Researcher: The target is a 2'-5' RNA ligase family protein from Bosea, with this sequence: MTKPSSRQLNLFGPDVDLGAGSAPPRRRPPRDRDENRYFFAFRPPVDVTHSIDIFGRGLCRSLGSRSRLLGPSRYHITLCGIKGQGEAPAWIIAALKAIGGSVSAPIFDIAFDHARGYGRPGEPRAVFLASTQKISVLDDFYGRLRDAMQANGFRTNSGFNPHLTMFYDEHPVTNAIAPPVCFTVRDLVLIRSIYGASHHDHLARWPLRDRADVV

The starting design is a 90-residue minibinder: MKALKDYTPEDKAEARREMKEWAKKHPTGRLVLEAFNANDDDDDDDDGDYVRITFYLDDDGDVSDIEADSNSGDDNDDILELFWNIFFVD

How does it sit?

Modeller: All structures and binding effects here are computed, and none are measured. The binder's first strand pairs with the target's strand at Gly81 and Lys83, leading into an aspartate-rich loop. Both binder helices gather around target Trp91, and the second also meets target Asn152 to Phe154. Each mutant is compared with the parent, the best design so far.

Researcher: What happens with isoleucine in place of the binder's Met19, tyrosine in place of Glu67 and valine in place of Phe88?

Modeller: Predicted binding is greatly reduced. Met19, in the first helix, lies against target Pro89 and Trp91, whereas isoleucine only grazes Trp91. Tyr67 finds target Leu11, but Val88 loses target Met1 and the binder shifts. Poorer packing around Trp91 may contribute.

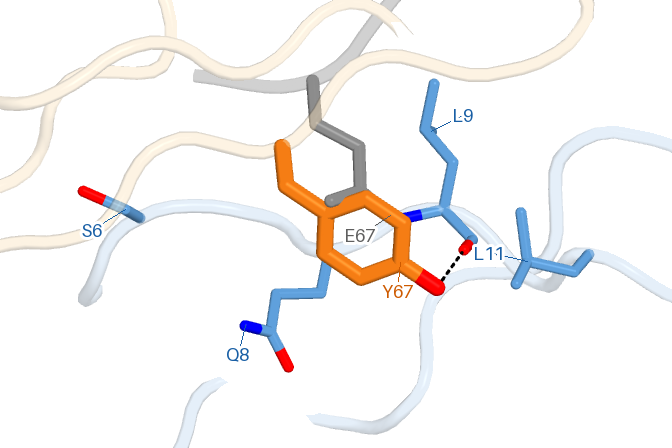
Tyrosine (orange) in place of binder Glu67 (gray), with target Gln8, Leu9 and Leu11 (blue). These views use one predicted model apiece and draw its polar contacts as dashes; the text goes by what most predictions agree on, which may be fewer bonds.

Researcher: And phenylalanine in place of Glu18, valine in place of Asp47 and isoleucine in place of Trp84?

Modeller: That mutant ranks far worse. Phe18 still touches target Ala90 and Trp91 but cannot make glutamate's hydrogen bond to the Trp91 backbone. Val47 meets target Arg28, and Ile84 trades target Thr2 to Pro4 for Leu9. No single mutation can be blamed.

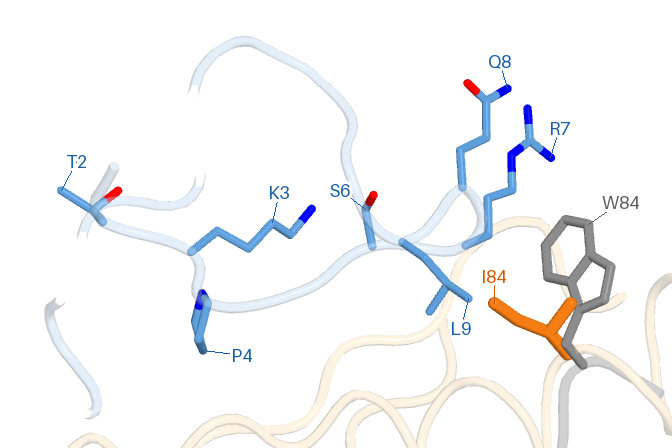
Isoleucine in place of Trp84, with target Thr2, Lys3, Pro4 and Leu9.

Researcher: What about glutamate in place of Tyr50, leucine in place of Glu67 and glutamine in place of Ser72?

Modeller: Predicted binding is essentially unchanged, so the parent stays. Glu50, in the loop, hydrogen-bonds to target Asn157, which tyrosine only brushes. Leu67 reaches target Arg26, Gln72 has no lasting partner, and binder Arg52 leaves target Pro29. Gains and losses may cancel.

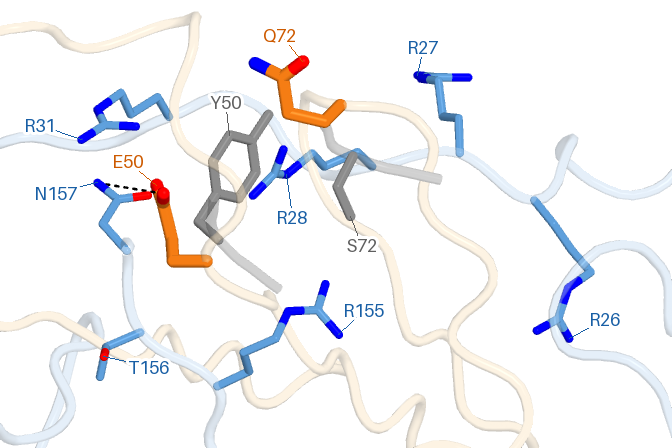
Glutamate in place of Tyr50 and glutamine in place of Ser72, with target Arg26, Thr156 and Asn157.

Researcher: Glutamine in place of Glu18, phenylalanine in place of Met19 and aspartate in place of Asn39?

Modeller: Together they are predicted to be very damaging. Gln18 and Phe19 keep the old contacts around target Trp91, while Asp39 concentrates on target Asn161 and lets go of Ser158 and Gly159. These modest differences hardly explain so large a drop.

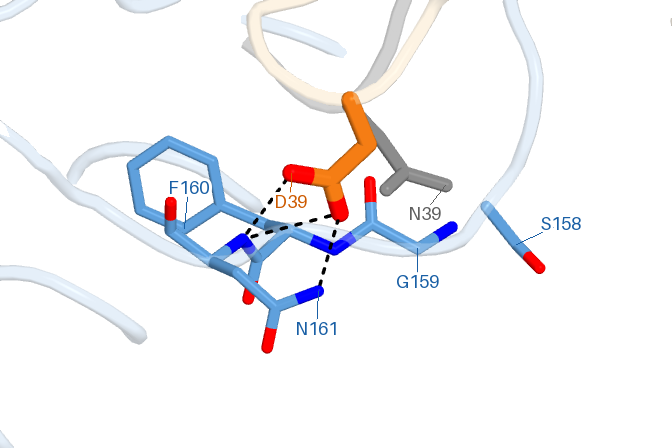
Aspartate in place of Asn39, with target Ser158 to Asn161.

Researcher: How about valine in place of Leu31, methionine in place of Asn37 and isoleucine in place of Phe83?

Modeller: This ranks far worse, and no reliable binding arrangement emerges. In the parent, Leu31 touches target Pro89, Asn37 hydrogen-bonds to target Tyr142 and the backbone of Asn157 and Gly159, and Phe83 rests on target Trp91, Gly153 and Phe154. Methionine cannot reproduce that polar network, though any of the mutations could matter.

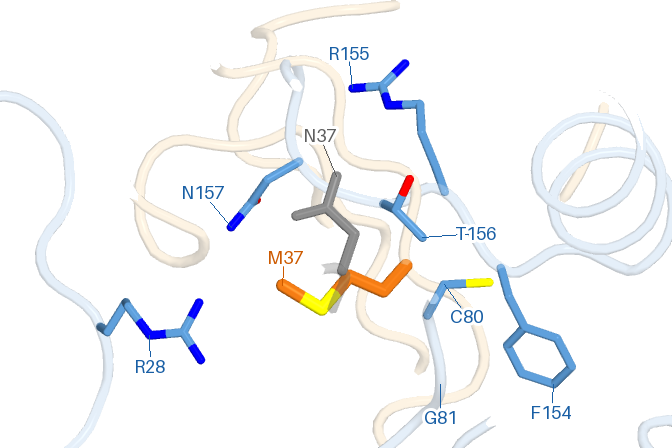
Methionine in place of Asn37, overlaid on the parent's pose, with target Cys80, Thr156 and Asn157.

Researcher: Isoleucine in place of Phe36, lysine in place of Arg52 and serine in place of Asp77?

Modeller: The set is predicted to be tolerated, without displacing the parent. Ile36 keeps the strand pairing with target Gly81 but no longer reaches target Arg37 and Phe39. Lys52 loses target Pro29, Ser77 stays off the interface, and binder Asn37 leaves target Tyr142 as the pose moves. The ring at 36 appears dispensable here, perhaps because branched isoleucine suits a strand.

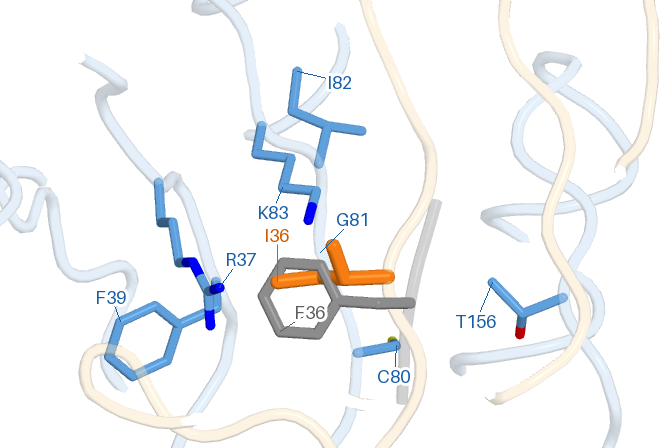
Isoleucine in place of Phe36, with target Arg37, Phe39, Gly81 and Lys83.

Researcher: Leucine in place of both Ala3 and Glu18, with glutamate in place of Asn37?

Modeller: These are predicted to be harmless but no advance. Leu3 adds packing against target Ala98 and Ile99. Glu37 still hydrogen-bonds to target Tyr142 and Gly159, adding Thr156 and Ser158. Leu18 keeps its packing without the hydrogen bond to target Trp91, so losing that bond alone is unlikely to explain the Phe18 mutant's result.

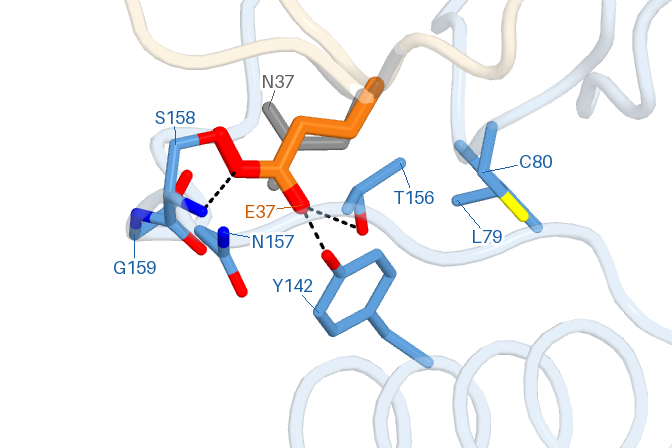
Glutamate in place of Asn37, with target Tyr142, Thr156, Ser158 and Gly159.

Researcher: Leucine in place of Phe36, glutamate in place of Tyr50 and lysine in place of Arg52?

Modeller: Predicted affinity is lower. Leu36 retains phenylalanine's partners, but Glu50 has none and Lys52 only skims target Arg155. The binder shifts, breaking its Glu34 salt bridge to target Arg28. Glu50 and Lys52 each appear in a tolerated mutant, so suspicion falls on leucine or the combination.

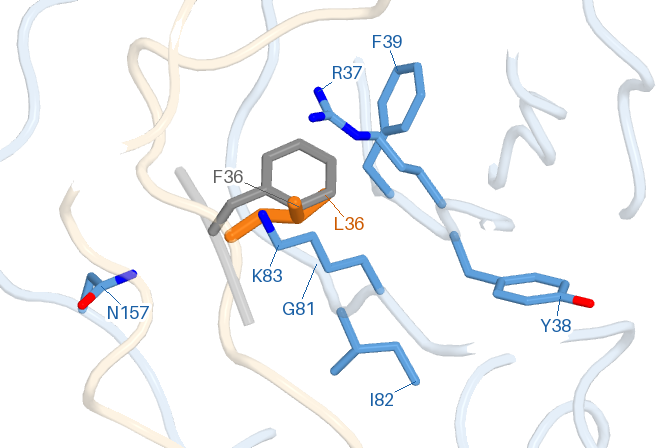
Leucine in place of Phe36, with target Arg37, Phe39, Gly81 and Asn157.

Researcher: What if leucine in place of Phe36 comes with glycine in place of Pro27 and tryptophan in place of Phe83?

Modeller: That is predicted to be harmful. Gly27, like proline, makes no lasting contact, and Leu36 loses target Lys83. Trp83 hydrogen-bonds to the target's Gly153 backbone but gives up Phe154. Binder Leu4 and Ala15 come off target Trp91, so the larger ring may disturb that cluster.

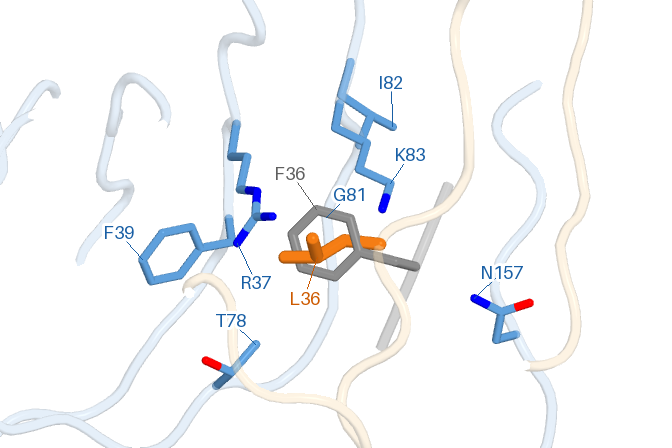
Leucine in place of Phe36, with target Arg37, Phe39, Ile82 and Lys83.

Researcher: Serine in place of both Ala3 and Asp40, with leucine in place of Asp47?

Modeller: Predicted binding is improved, and this mutant becomes the parent. Ser40 gives up aspartate's bonds to target Arg28 and Asn157, and its backbone bonds to target His163. Ser3 and Leu47 make only glancing contacts, while binder Ala38 gains target Thr78. Removing charges may let the crowded acidic loop settle differently, though no mutation is isolated.

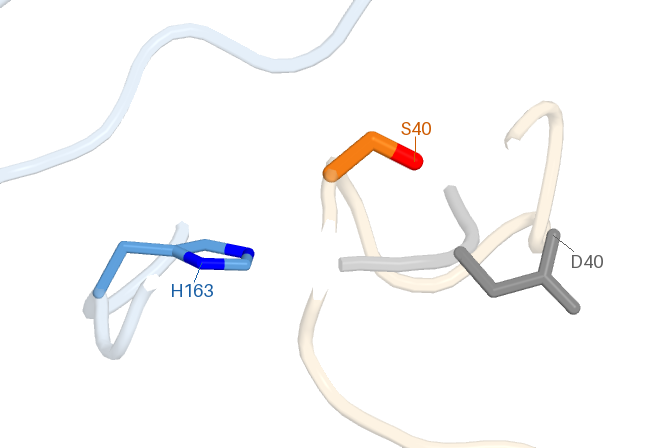
Serine in place of Asp40, with target His163 and the old binder overlaid on the new pose.

Researcher: From there, methionine in place of Ala35, asparagine in place of Asp44 and glutamate in place of Phe83?

Modeller: They are predicted to be severely damaging, leaving no dependable pose. In the parent, Ala35 fits against target Phe154 and Thr156, and Asp44 forms a salt bridge with target Arg28. Methionine may crowd the strand, asparagine removes the charge, and Glu83 would bring an acid against aromatic rings.

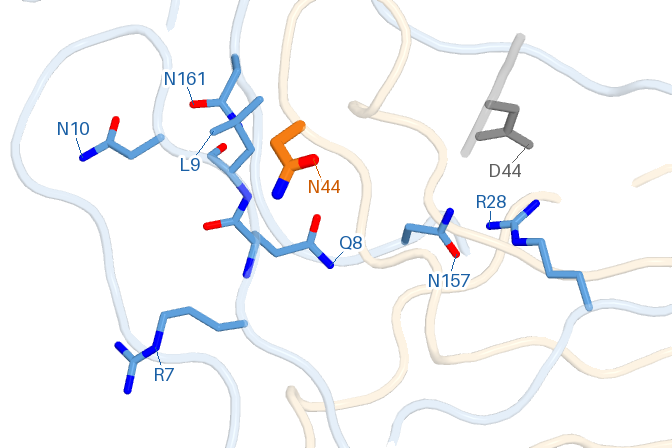
Asparagine in place of Asp44, overlaid on the parent's pose, with target Arg28, Asn157 and Asn161.

Researcher: Aspartate in place of Glu18, arginine in place of Met19 and asparagine in place of Asp78?

Modeller: Predicted affinity is much lower. Asp18 still bonds to the target's backbone at Trp91, but Arg19 loses target Pro89, and neutral Asn78 forfeits a salt bridge to target Arg155. Binder Phe55 also leaves Trp91. Every Met19 replacement so far accompanies a large drop, hinting that its flexible, nonpolar chain suits this spot.

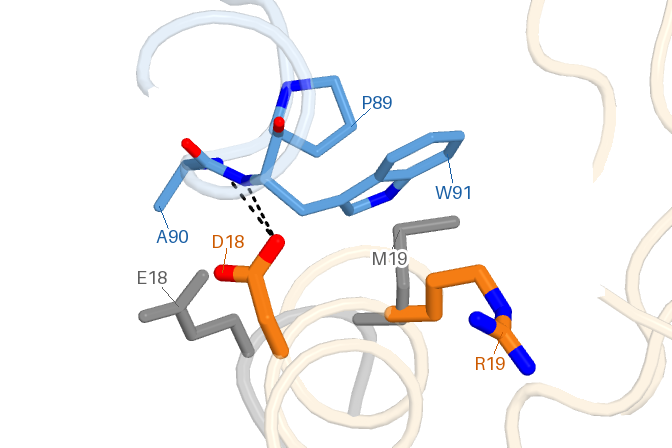
Aspartate in place of Glu18 and arginine in place of Met19, with target Pro89, Ala90 and Trp91.

Researcher: Glutamate in place of Asp41, threonine in place of Ser72 and lysine in place of Glu81?

Modeller: This mutant ranks better and becomes the parent. Asp41 only brushes the target, whereas the longer Glu41 hydrogen-bonds to target His76 and Thr78, and through its backbone to target Arg37. The pose adjusts, and binder Asn37 gains bonds to target Asn157. Thr72 and Lys81 make no lasting contact, so Glu41 is the likeliest contributor, although indirect effects remain possible.

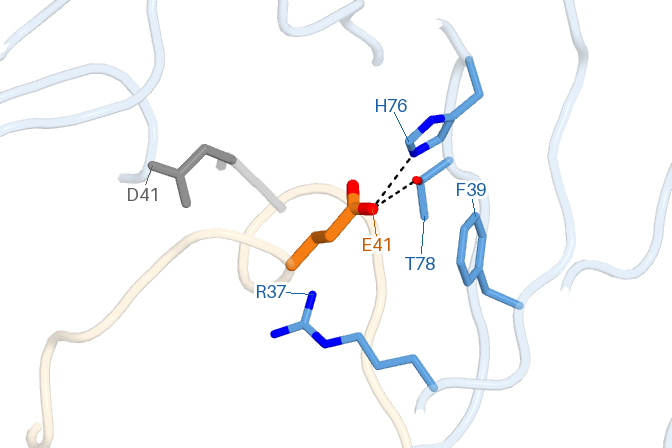
Glutamate in place of Asp41, with target Arg37, His76 and Thr78 and the old binder overlaid on the new pose.

Researcher: Glutamate in place of Asp49, serine in place of Phe83 and valine in place of Ile86?

Modeller: Predicted binding is reduced. Glu49 preserves the loop's contacts with target Arg28, Asn157 and Ser158. Ser83 loses all of phenylalanine's packing, Val86 no longer grazes target Trp91, and binder Asn76 and Asp78 release target Arg155. The missing ring is a plausible cause.

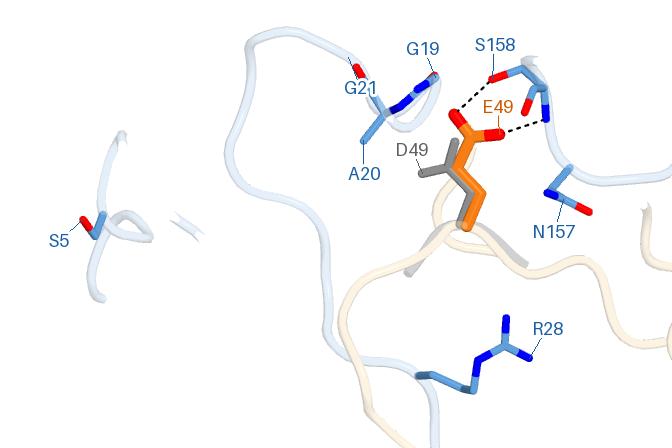
Glutamate in place of Asp49, with target Arg28, Asn157 and Ser158.

Researcher: Tyrosine in place of Gly48, alanine in place of Val51 and phenylalanine in place of Leu82?

Modeller: The combination ranks far worse. Tyr48 leans on target Arg28, Ala51 still meets target Arg155, and Phe82 extends from target Asn152 to Gly153. Yet the binder shifts, its Met1 leaving target Lys97 and Ala98 and its Ser3 losing a hydrogen bond to Asn152. Extra bulk at 82 may displace the binder's N-terminus.

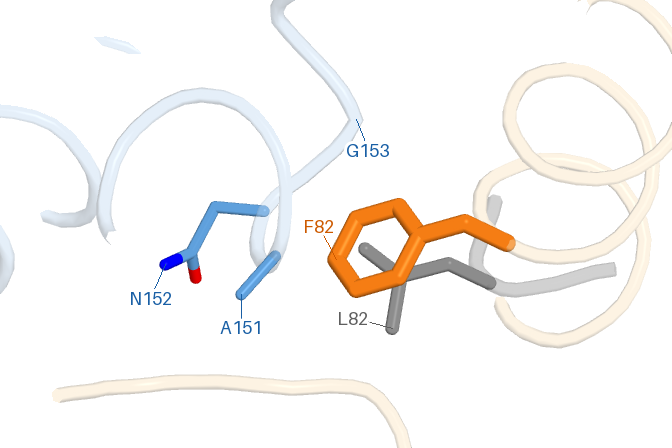
Phenylalanine in place of Leu82, with target Ala151, Asn152 and Gly153.

Researcher: Alanine in place of Asp46, asparagine in place of Ile53 and leucine in place of Phe83?

Modeller: These are predicted to be very harmful, and the complex has no trustworthy pose. Alanine cannot keep Asp46's salt bridge to target Arg27, Asn53 makes a strand position near target Gly153 polar, and Leu83 lacks the ring that meets target Trp91 and Phe154. Since the Ser83 mutant keeps a pose, ring loss alone probably does not explain this.

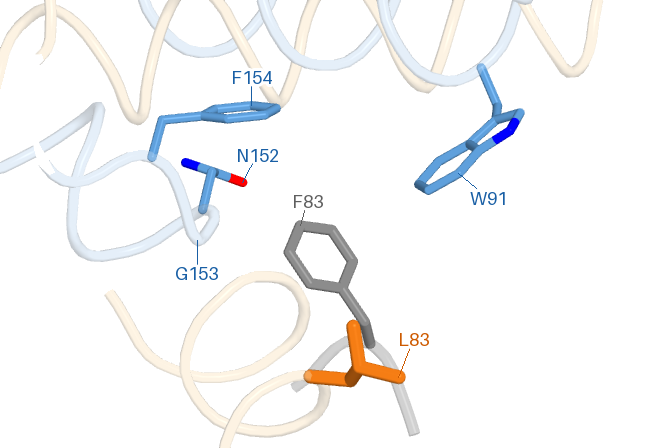
Leucine in place of Phe83, overlaid on the parent's pose, with target Trp91, Gly153 and Phe154.

Researcher: Which design comes out best overall?

Modeller: The one carrying Ser3, Ser40, Glu41, Leu47, Thr72 and Lys81. It ranks better than the start, with a confidently predicted interface: MKSLKDYTPEDKAEARREMKEWAKKHPTGRLVLEAFNANSEDDDDDLGDYVRITFYLDDDGDVSDIEADSNTGDDNDDILKLFWNIFFVD

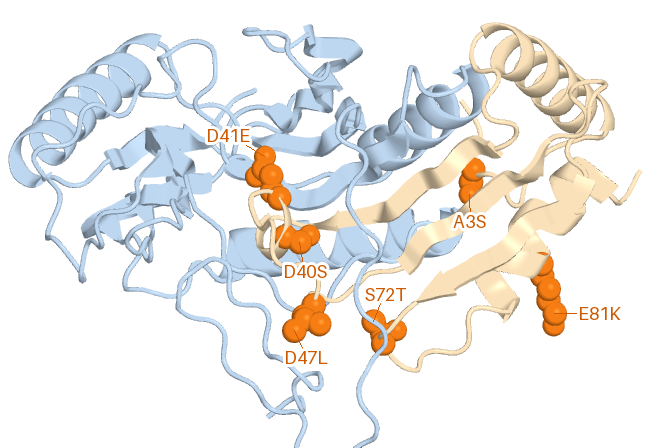
The final complex, with the target pale blue, the binder pale orange and side chains that differ from the start as orange spheres.

Researcher: So what does this target want from a binder?

Modeller: The predictions favor nonpolar packing around target Trp91, from binder Leu4, Ala15, Met19, Phe55, Phe83 and Phe87. Every mutant replacing Met19 or Phe83 ranks worse, though always alongside other mutations. Along the paired strand, they favor small Ala35, phenylalanine or isoleucine at 36, and a hydrogen-bonding asparagine or glutamate at 37.

In the loop, they favor serine at 40, leucine at 47 and a glutamate at 41 that reaches target His76 and Thr78, while retaining Asp46 and the second helix's Asp78 opposite target Arg27 and Arg155. They lean against leucine at 36, extra bulk at 35 or 82, and trading the packing around target Trp91 for scattered contacts elsewhere.